Client: A proline in a helix, followed by a tyrosine and a loop, marks this site on HAD-hydrolase from Vitreoscilla. The binder is a nanobody, numbered sequentially rather than by an antibody scheme.

Target: MAYQAVFFDIDDTLLNFGQSGKRALQQTFADYELLWDEQAQTVFTELNDGLWAKQKQGLMKVHEVINSRFGLFFEAMNWQDLDATAVTLSHQNNLSQQSVLEHGALELVQQVSATRPIYAASNSMLALQTKRLNQAQLLPYFTDLYISSDIGYEKPDARFFETCLQRSGLAADEVLFVGDSVEADMVGALNSGMDMCWYNPKQNHLHVDIEPTYQISALSQLLQYL

Starting nanobody: QVQLQESGGGLVQPGGSLRLSCAASGRIYSIIQSSWFRQAPGKEREFVAVAYWATGIIFYADSVQGRFTVSRDDAKNTVYLQMNSLKPEDTAVYYCAIAAESSSGEPEFYWGQGTQVTVSS

Here is the predicted structure of the unmutated complex.
Amino acid sequence: MAYQAVFFDIDDTLLNFGQSGKRALQQTFADYELLWDEQAQTVFTELNDGLWAKQKQGLMKVHEVINSRFGLFFEAMNWQDLDATAVTLSHQNNLSQQSVLEHGALELVQQVSATRPIYAASNSMLALQTKRLNQAQLLPYFTDLYISSDIGYEKPDARFFETCLQRSGLAADEVLFVGDSVEADMVGALNSGMDMCWYNPKQNHLHVDIEPTYQISALSQLLQYL
Amino acid sequence: QVQLQESGGGLVQPGGSLRLSCAASGRIYSIIQSSWFRQAPGKEREFVAVAYWATGIIFYADSVQGRFTVSRDDAKNTVYLQMNSLKPEDTAVYYCAIAAESSSGEPEFYWGQGTQVTVSS
């Protein structure tokens, strides 16, 4: 076997986070009777994207983005008398009930785990991500879960990958990392000495001077490298 | 080569209880994850339960929630499925799976052989 184990990113690799996030956000705004017009959507999207860009640069942790974005959004909209903490908790609950699979994800996870251990490696909150993996029927195939809120560091920080390797007892060259994010997964895995398979179903172009070890556009194509 | 063997199955009346055990035939050193699946005649294998022992994360299928409980005995390297308030729909072959460190310290995922549970009057 070329690899002793596979590390999988979760969001936008095995679970479709874009659709899940949209559904959860729409539900939360409906629950609080908040206006979701073009202005609100534009302001929220720009603010939220800016916060996640800071997170990818290591300037914010996942929980800081999650816990601050609604308060900042309400300020930007000049919306008064809203409990940003309560809205945040409601949104996290709505999101935990959304577990849309990427095409071929369940079949791939079942096939790969039959021959070698697989691990989740995700920038997320432990409780949220485990619940979503369970609802998607992926959870029992994972040997272990390396979620940033539990690890204490976030991708692409080298300490995230070092801690995962230490906990798994694996050397970096024994692991194939599979993910969709150039900034979090590709940079992080390659800098840590792992081979990296870029899941790129939309055929995005690389704008950085790095090369993944492999590139796939469908999850089933991973099997040819295992 | 380590193999898992389930035991504790059998015939039980509706409303009864059984405790399934899952033990390794070889040496395993650290149980990371354990899970249970079942397969009824003519049906696909389905998820029953999963536990990650270091974090205490445990999930059950909706059909067994509140009736089944997973546990382990670290000294014996054995995992258990306590099944209470059994229904005819619980009739199936039950399989365990364990992710653990081998004697070489490498992580491995092991499957059991299955044990029959029959719930019938």
């Amino acid at each position: 076997m070329a690899y002793q184990a596979v590390f999988f990113d979760i969001d936008d690799t095995l679970l479709n986070f874009g659709q899940s996030g949209k559904r959860a956000l729409q539900q939360t705004f409906a629950d609080y009777e908040l206006l979701w017009d073009e202005q609100a959507q534009t302001v929220f999207t720009e603010l939220n994207d800016g916060l996640w860009a800071k997170q990818k640069q290591g300037l914010m942790k996942v929980h800081e983005v999650i816990n601050s974005r609604f308060g900042l959004f309400f300020e930007a909209m000049n919306w008064q008398d809203l409990d940003a903490t309560a809205v945040t908790l409601s949104h996290q609950n709505n999101l935990s009930q959304q577990s849309v699979l990427e095409h071929g994800a369940l079949e791939l996870v079942q096939q790969v785990s039959a021959t070698r251990p697989i691990y989740a490696a995700s920038n997320s909150m432990l409780a949220l991500q485990t619940k979503r993996l369970n609802q998607a029927q992926l959870l029992p195939y994972f040997t272990d879960l390396y979620i940033s809120s539990d690890i204490g560091y976030e991708k692409p920080d080298a300490r995230f990958f070092e801690t995962c390797l230490q906990r798994s007892g694996l050397a970096a060259d024994e692991v194939l990392f599979v993910g969709d994010s150039v900034e979090a997964d590709m940079v992080g895995a390659l800098n840590s000495g792992m081979d990296m398979c870029w899941y790129n179903p939309k055929q995005n172009h690389l704008h950085v001077d790095i090369e993944p070890t492999y590139q796939i556009s469908a999850l089933s194509q991973l099997l040819q490298y295992l | 080569q380590v193999q898992l063997q389930e035991s504790g199955g059998g015939l039980v009346q509706p409303g009864g209880s059984l405790r399934l055990s899952c033990a390794a035939s070889g040496r395993i050193y650290s149980i990371i994850q354990s899970s249970w699946f079942r397969q009824a005649p003519g049906k696909e294998r389905e998820f029953v339960a999963v536990a990650y022992w270091a974090t205490g994360i445990i999930f059950y299928a909706d059909s067994v929630q509140g009736r089944f409980t997973v546990s382990r005995d670290d000294a014996k390297n054995t995992v258990y499925l306590q099944m209470n308030s059994l229904k005819p729909e619980d009739t199936a072959v039950y399989y365990c799976a364990i992710a653990a460190e081998s004697s070489s310290g490498e992580p491995e995922f092991y499957w059991g052989q299955g044990t029959q549970v029959t719930v019938s009057s």

Consultant: Every structure and every effect on binding here is a computational judgement, not a measurement. That proline is the target's P140, which meets the binder's framework F37 and F47, with the three CDR loops around it. Each trial alters the reference, the best binder so far, initially the starting nanobody.

Client: How is the thermodynamic favourability of binding affected by S to L at position 35, V to F at 50 and F to T at 109?

Consultant: It is predicted to fall sharply, leaving no reliable pose. The binder's S35 (CDR1) and F109 (CDR3) only graze the target's P140, while V50 (CDR2) rests on it and L139. Extra bulk may crowd the proline, but the replacements cannot be separated.

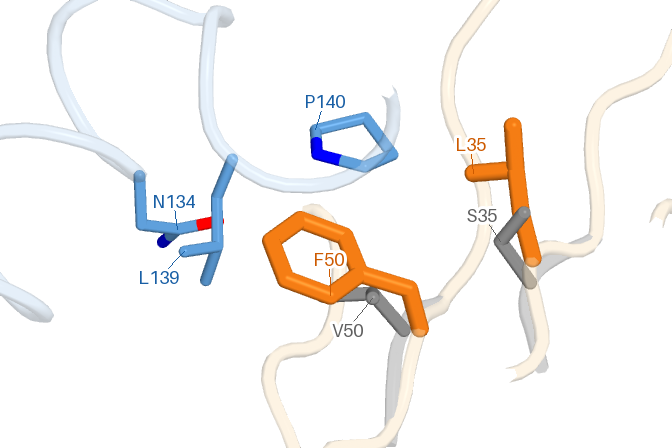
Replacements at 50 (V to F) and 35 (S to L), overlaid on the reference pose near target N134, L139 and P140, with old side chains gray, new ones orange and target residues blue. Each close-up shows one of several predicted models, with close polar atoms joined by dashes; the text goes by what most predictions agree on, which may be fewer bonds.

Client: Do S to V at position 35, F to N at 59 and P to V at 107 cost us binding?

Consultant: Yes, much is predicted to go, and the pose becomes uncertain. The binder's F59 (CDR2) covers target T130, K131, N134 and L139, which a small polar asparagine might struggle to match. Its P107 (CDR3) lies against target P117, Y119 and L170.

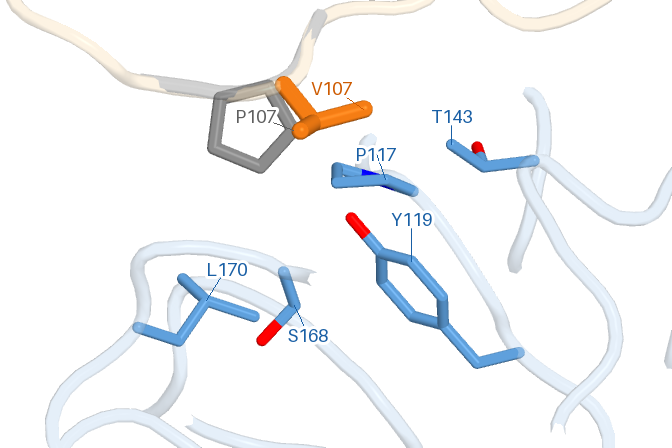
P to V at 107, overlaid on the reference pose beside target P117, Y119 and L170.

Client: Does binding survive Q to F at position 33, S to V at 35 and E to T at 106 intact?

Consultant: No, modelled binding weakens greatly, with no dependable pose. The binder's Q33 (CDR1) hydrogen-bonds to the backbone of target P140 and F142, which a phenylalanine side chain cannot do. Removing the binder's E106 (CDR3) from beside the similarly charged target E174 does not rescue the combination.

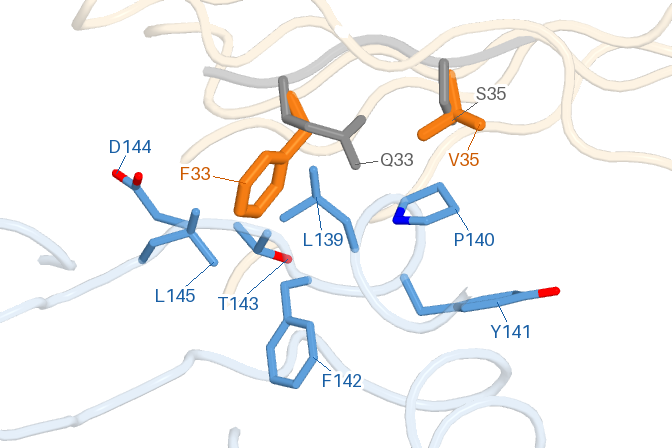
Q to F at 33 and S to V at 35, overlaid on the reference pose near target P140 and F142.

Client: How does binding respond to Q to W at position 33, Y to M at 52 and F to S at 59?

Consultant: Predicted favourability plunges, and no pose is convincing. The binder's Y52 (CDR2) hydrogen-bonds to the backbone of target L139 and F142, and presses against both, plus D144 and L145. Three well-connected residues change together, so blame is unclear.

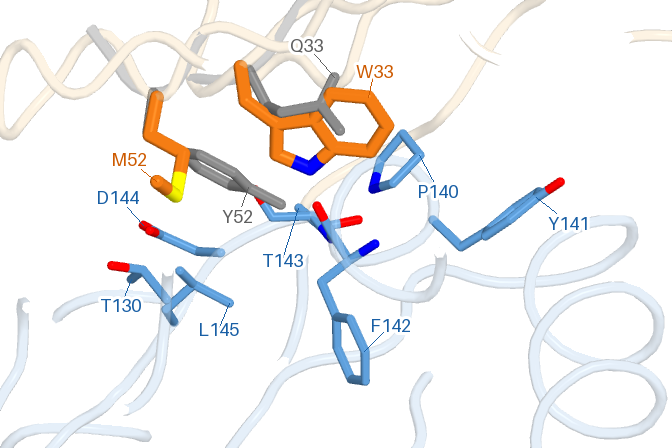
Y to M at 52 and Q to W at 33, overlaid on the reference pose near target P140, F142 and D144.

Client: Does P to I at position 107 alone cost anything?

Consultant: Yes, the predicted loss is large and the pose unresolved. Proline restricts the backbone, so in this reference it may hold CDR3 against target P117, Y119 and L170.

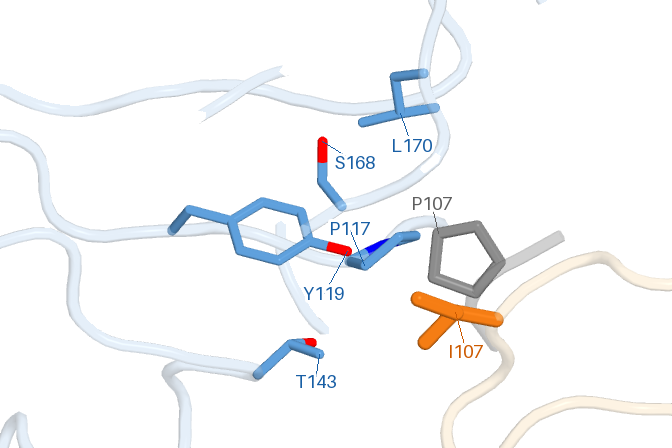
P to I at 107, with target P117, Y119 and L170.

Client: Does binding survive Q to K at position 33?

Consultant: No, it is predicted to be far weaker, without a trustworthy pose. Lysine could also donate hydrogen bonds to the backbone of target P140 and F142, so the contacts leave this unexplained.

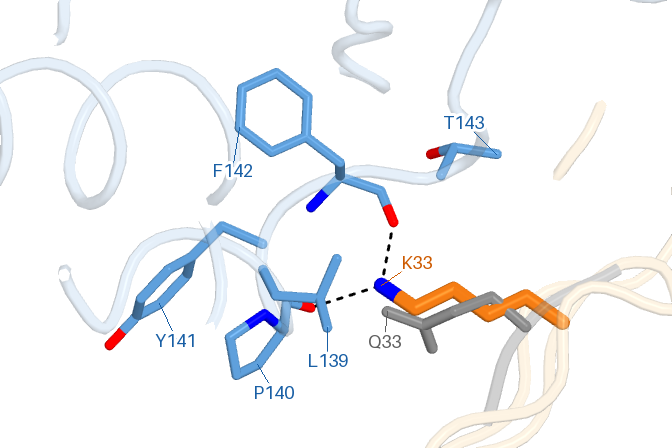
Q to K at 33, with target P140, F142 and T143.

Client: How is favourability affected by Y to N at position 52?

Consultant: It drops steeply in the prediction, with no settled pose. Asparagine is probably too short to reach the backbone of target L139 and F142, and it lacks a ring to cover L145.

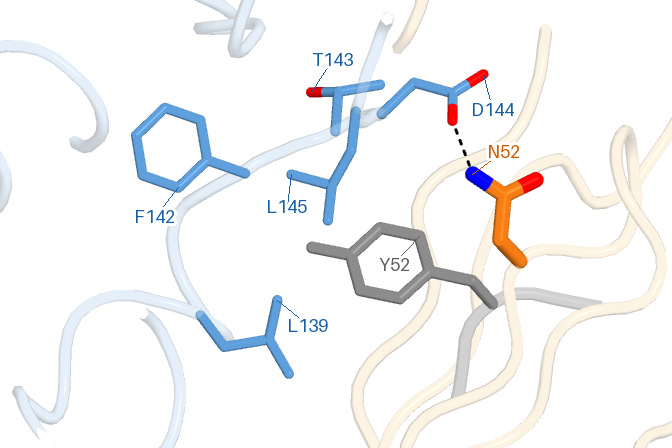
Y to N at 52, with target L139, F142 and L145.

Client: Is there a cost to V to A at position 50, Y to F at 52 and I to V at 57?

Consultant: Yes, a heavy predicted one, and the pose is doubtful. Each trims CDR2: carbons facing target L139 and P140, the tyrosine's hydroxyl, and a methyl near target L126 and T130. Even modest trims may add up.

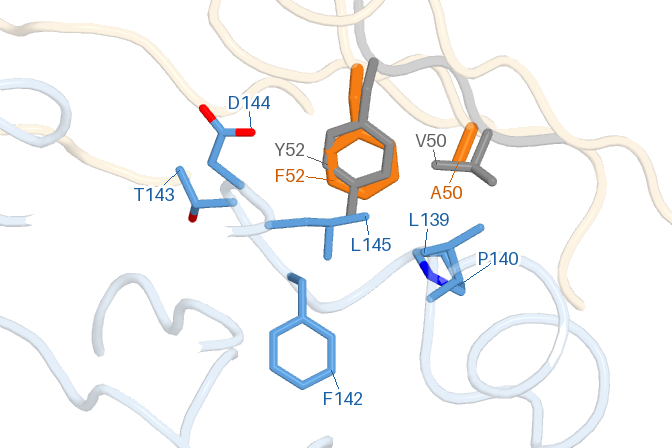
Y to F at 52 and V to A at 50, with target L139, P140 and F142.

Client: Does binding stay intact with V to L at position 50?

Consultant: No, computed binding is much poorer, and no pose is credible. Leucine is also hydrophobic, but longer and differently branched, which suggests a tight fit against target L139 and P140.

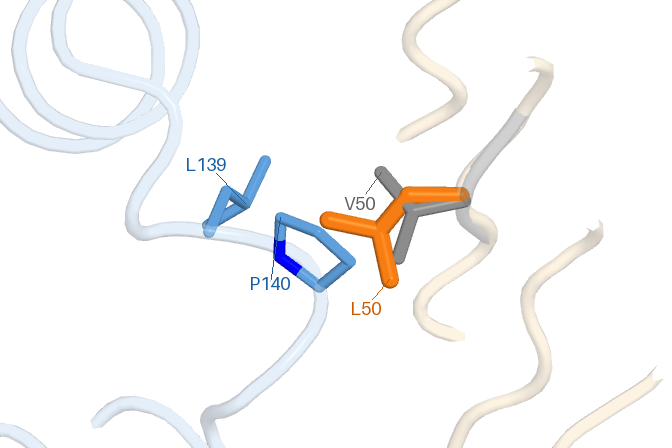
V to L at 50, overlaid on the reference pose beside target L139 and P140.

Client: What does T to L at position 55 do to favourability?

Consultant: It is predicted to go up, making this the reference. In CDR2, threonine only brushes target L126 and D150, whereas leucine settles against L126 and L145. A longer nonpolar side chain plausibly suits those two leucines.

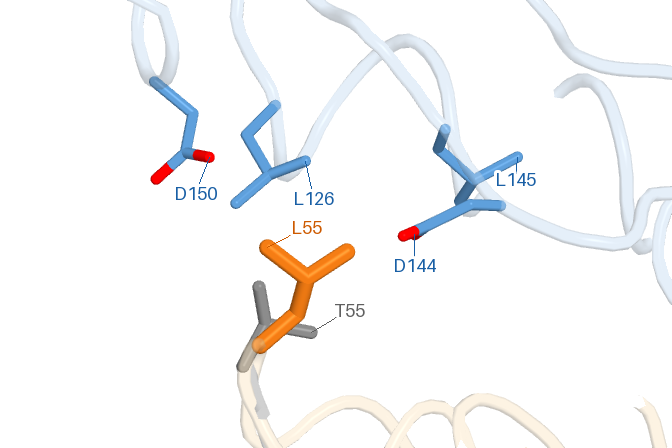
T to L at 55, with target L126, L145 and D150.

Client: With L55 in place, does Q to K at position 33 cost us anything?

Consultant: Yes, predicted binding falls a long way, so the reference stands. Lysine keeps both backbone hydrogen bonds and reaches target T143, but the binder's I32 and A99 lose their contact with T143. That exchange may contribute, though it hardly explains so large a drop.

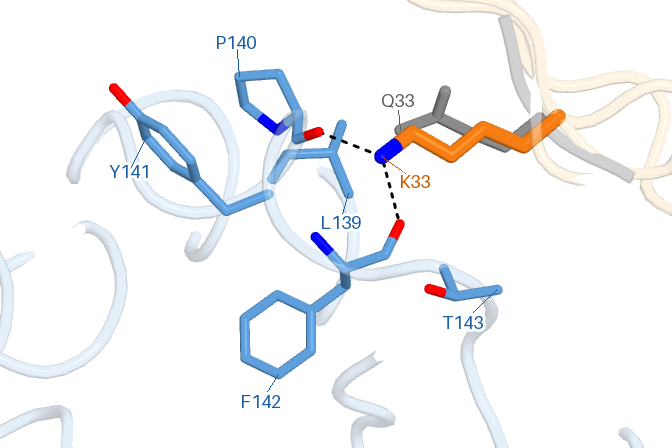
Q to K at 33, with target P140, F142 and T143.

Client: Does binding survive E to R at position 106?

Consultant: Yes, and it is predicted to improve, so R106 joins L55 in the reference. The glutamate has no stable contact here, while arginine forms a salt bridge with target E174. Pairing opposite charges apparently outweighs the binder's P107 losing contact with target L170.

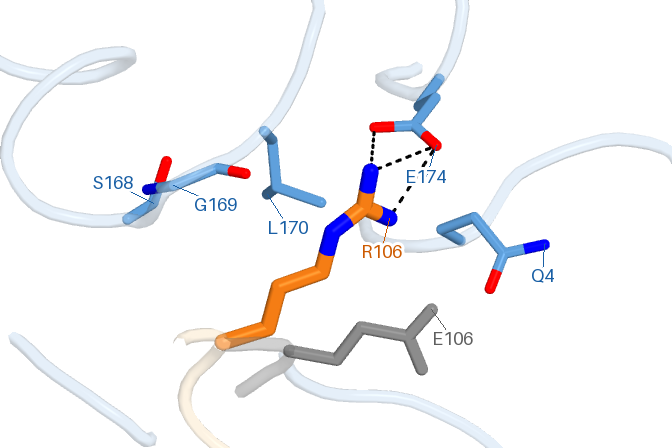
E to R at 106, with target L170 and E174.

Client: How is favourability affected by V to I at position 50, Y to L at 52 and F to L at 59?

Consultant: The prediction is far lower, with no secure pose. Two aromatic rings around target L139 disappear, along with the tyrosine's hydrogen bonding. Being hydrophobic seems insufficient here.

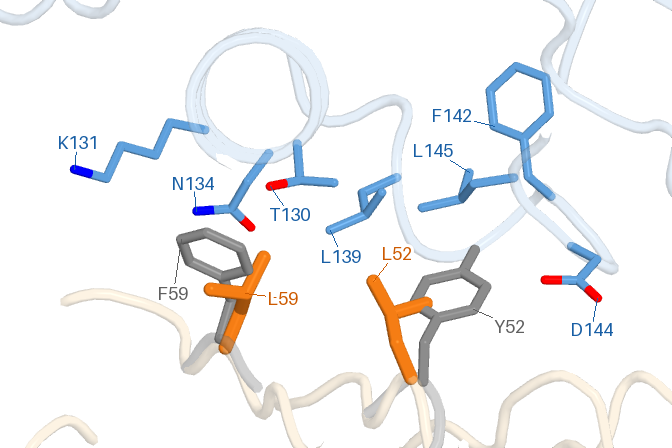
Y to L at 52 and F to L at 59, overlaid on the reference pose near target N134, L139 and F142.

Client: Do Q to K at position 33, P to I at 107 and F to S at 109 cost us binding?

Consultant: No, they bring a predicted gain, and all three enter the reference. The binder's K33 keeps the backbone hydrogen bonds and lies along target P140, F142 and T143. Its I107 sits on T143, which the proline only skims, and S109 has no lasting contact. The binder's R106 gains target L170, while V50 leaves P140 and A99 leaves T143.

K33 and I107 each do badly alone in earlier references, so their value appears to depend on context. The smaller S109 might make room, but no trial isolates it.

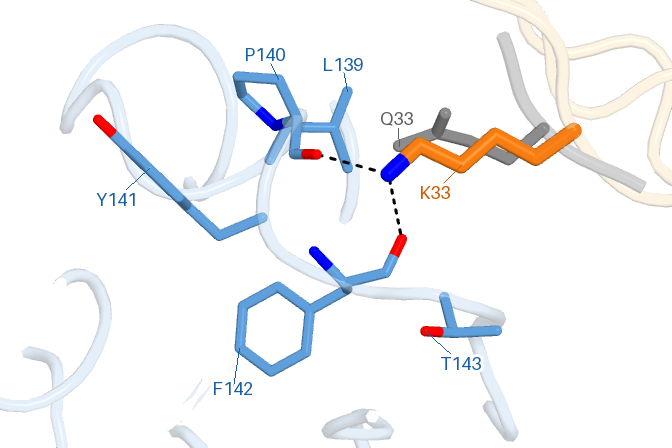
Q to K at 33, with target P140, F142 and T143.

Client: Does binding come through Y to M at position 52, L to K at 55 and F to H at 59 intact?

Consultant: No, it weakens greatly in the prediction, and the reference stays. Lysine forms salt bridges with target D144 and D150, but leaves L145 and approaches the positive R167. Methionine loses the tyrosine's backbone hydrogen bonds. Histidine hydrogen-bonds to target N134 but gives up T130 and K131. The new polar contacts seem not to repay these losses.

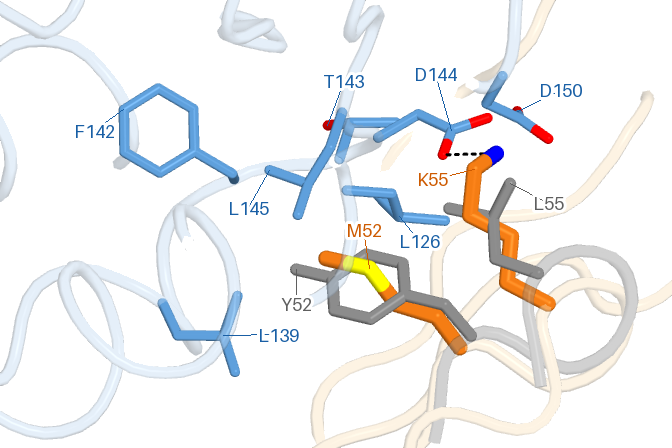
Y to M at 52 and L to K at 55, with target L139, F142, D144 and D150.

Client: How is favourability affected by Y to W at position 52, L to I at 55 and F to L at 59?

Consultant: It is predicted to sink a long way, with no clear pose. Tryptophan is bulkier and lacks the hydroxyl, isoleucine may sit differently against target L126 and L145, and leucine offers less surface to target N134. Any could be responsible.

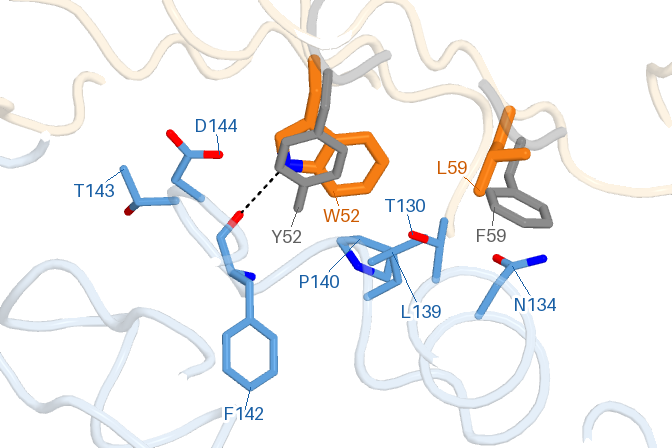
Y to W at 52 and F to L at 59, overlaid on the reference pose near target N134, L139 and F142.

Client: Which design comes out best?

Consultant: The one carrying K33, L55, R106, I107 and S109. Its predicted binding is far better than the starting nanobody's, and its interface is modelled with confidence.

Final nanobody: QVQLQESGGGLVQPGGSLRLSCAASGRIYSIIKSSWFRQAPGKEREFVAVAYWALGIIFYADSVQGRFTVSRDDAKNTVYLQMNSLKPEDTAVYYCAIAAESSSGRIESYWGQGTQVTVSS

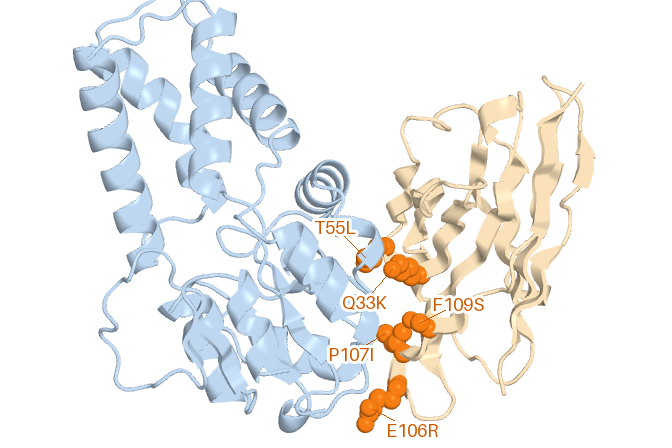
The final complex, with the target pale blue, the binder pale orange and side chains that differ from the start as orange spheres.

Client: What does this target want from a binder?

Consultant: The predictions favour hydrogen-bond donors for the backbone of target L139, P140 and F142: tyrosine at binder position 52, and glutamine at 33, or lysine in the company of R106, I107 and S109. They favour close nonpolar packing around these, with valine at 50 on target L139 and leucine at 55 on L126 and L145. The binder's F47, I57 and F59 complete that surface, though none is tested alone. At the edge, arginine at 106 suits target E174.

They disfavour shortening Y52, enlarging V50, and introducing K33 or I107 singly. Every variant that replaces Y52 or F59 fares much worse, even one that gains salt bridges, so the predictions favour keeping both rings.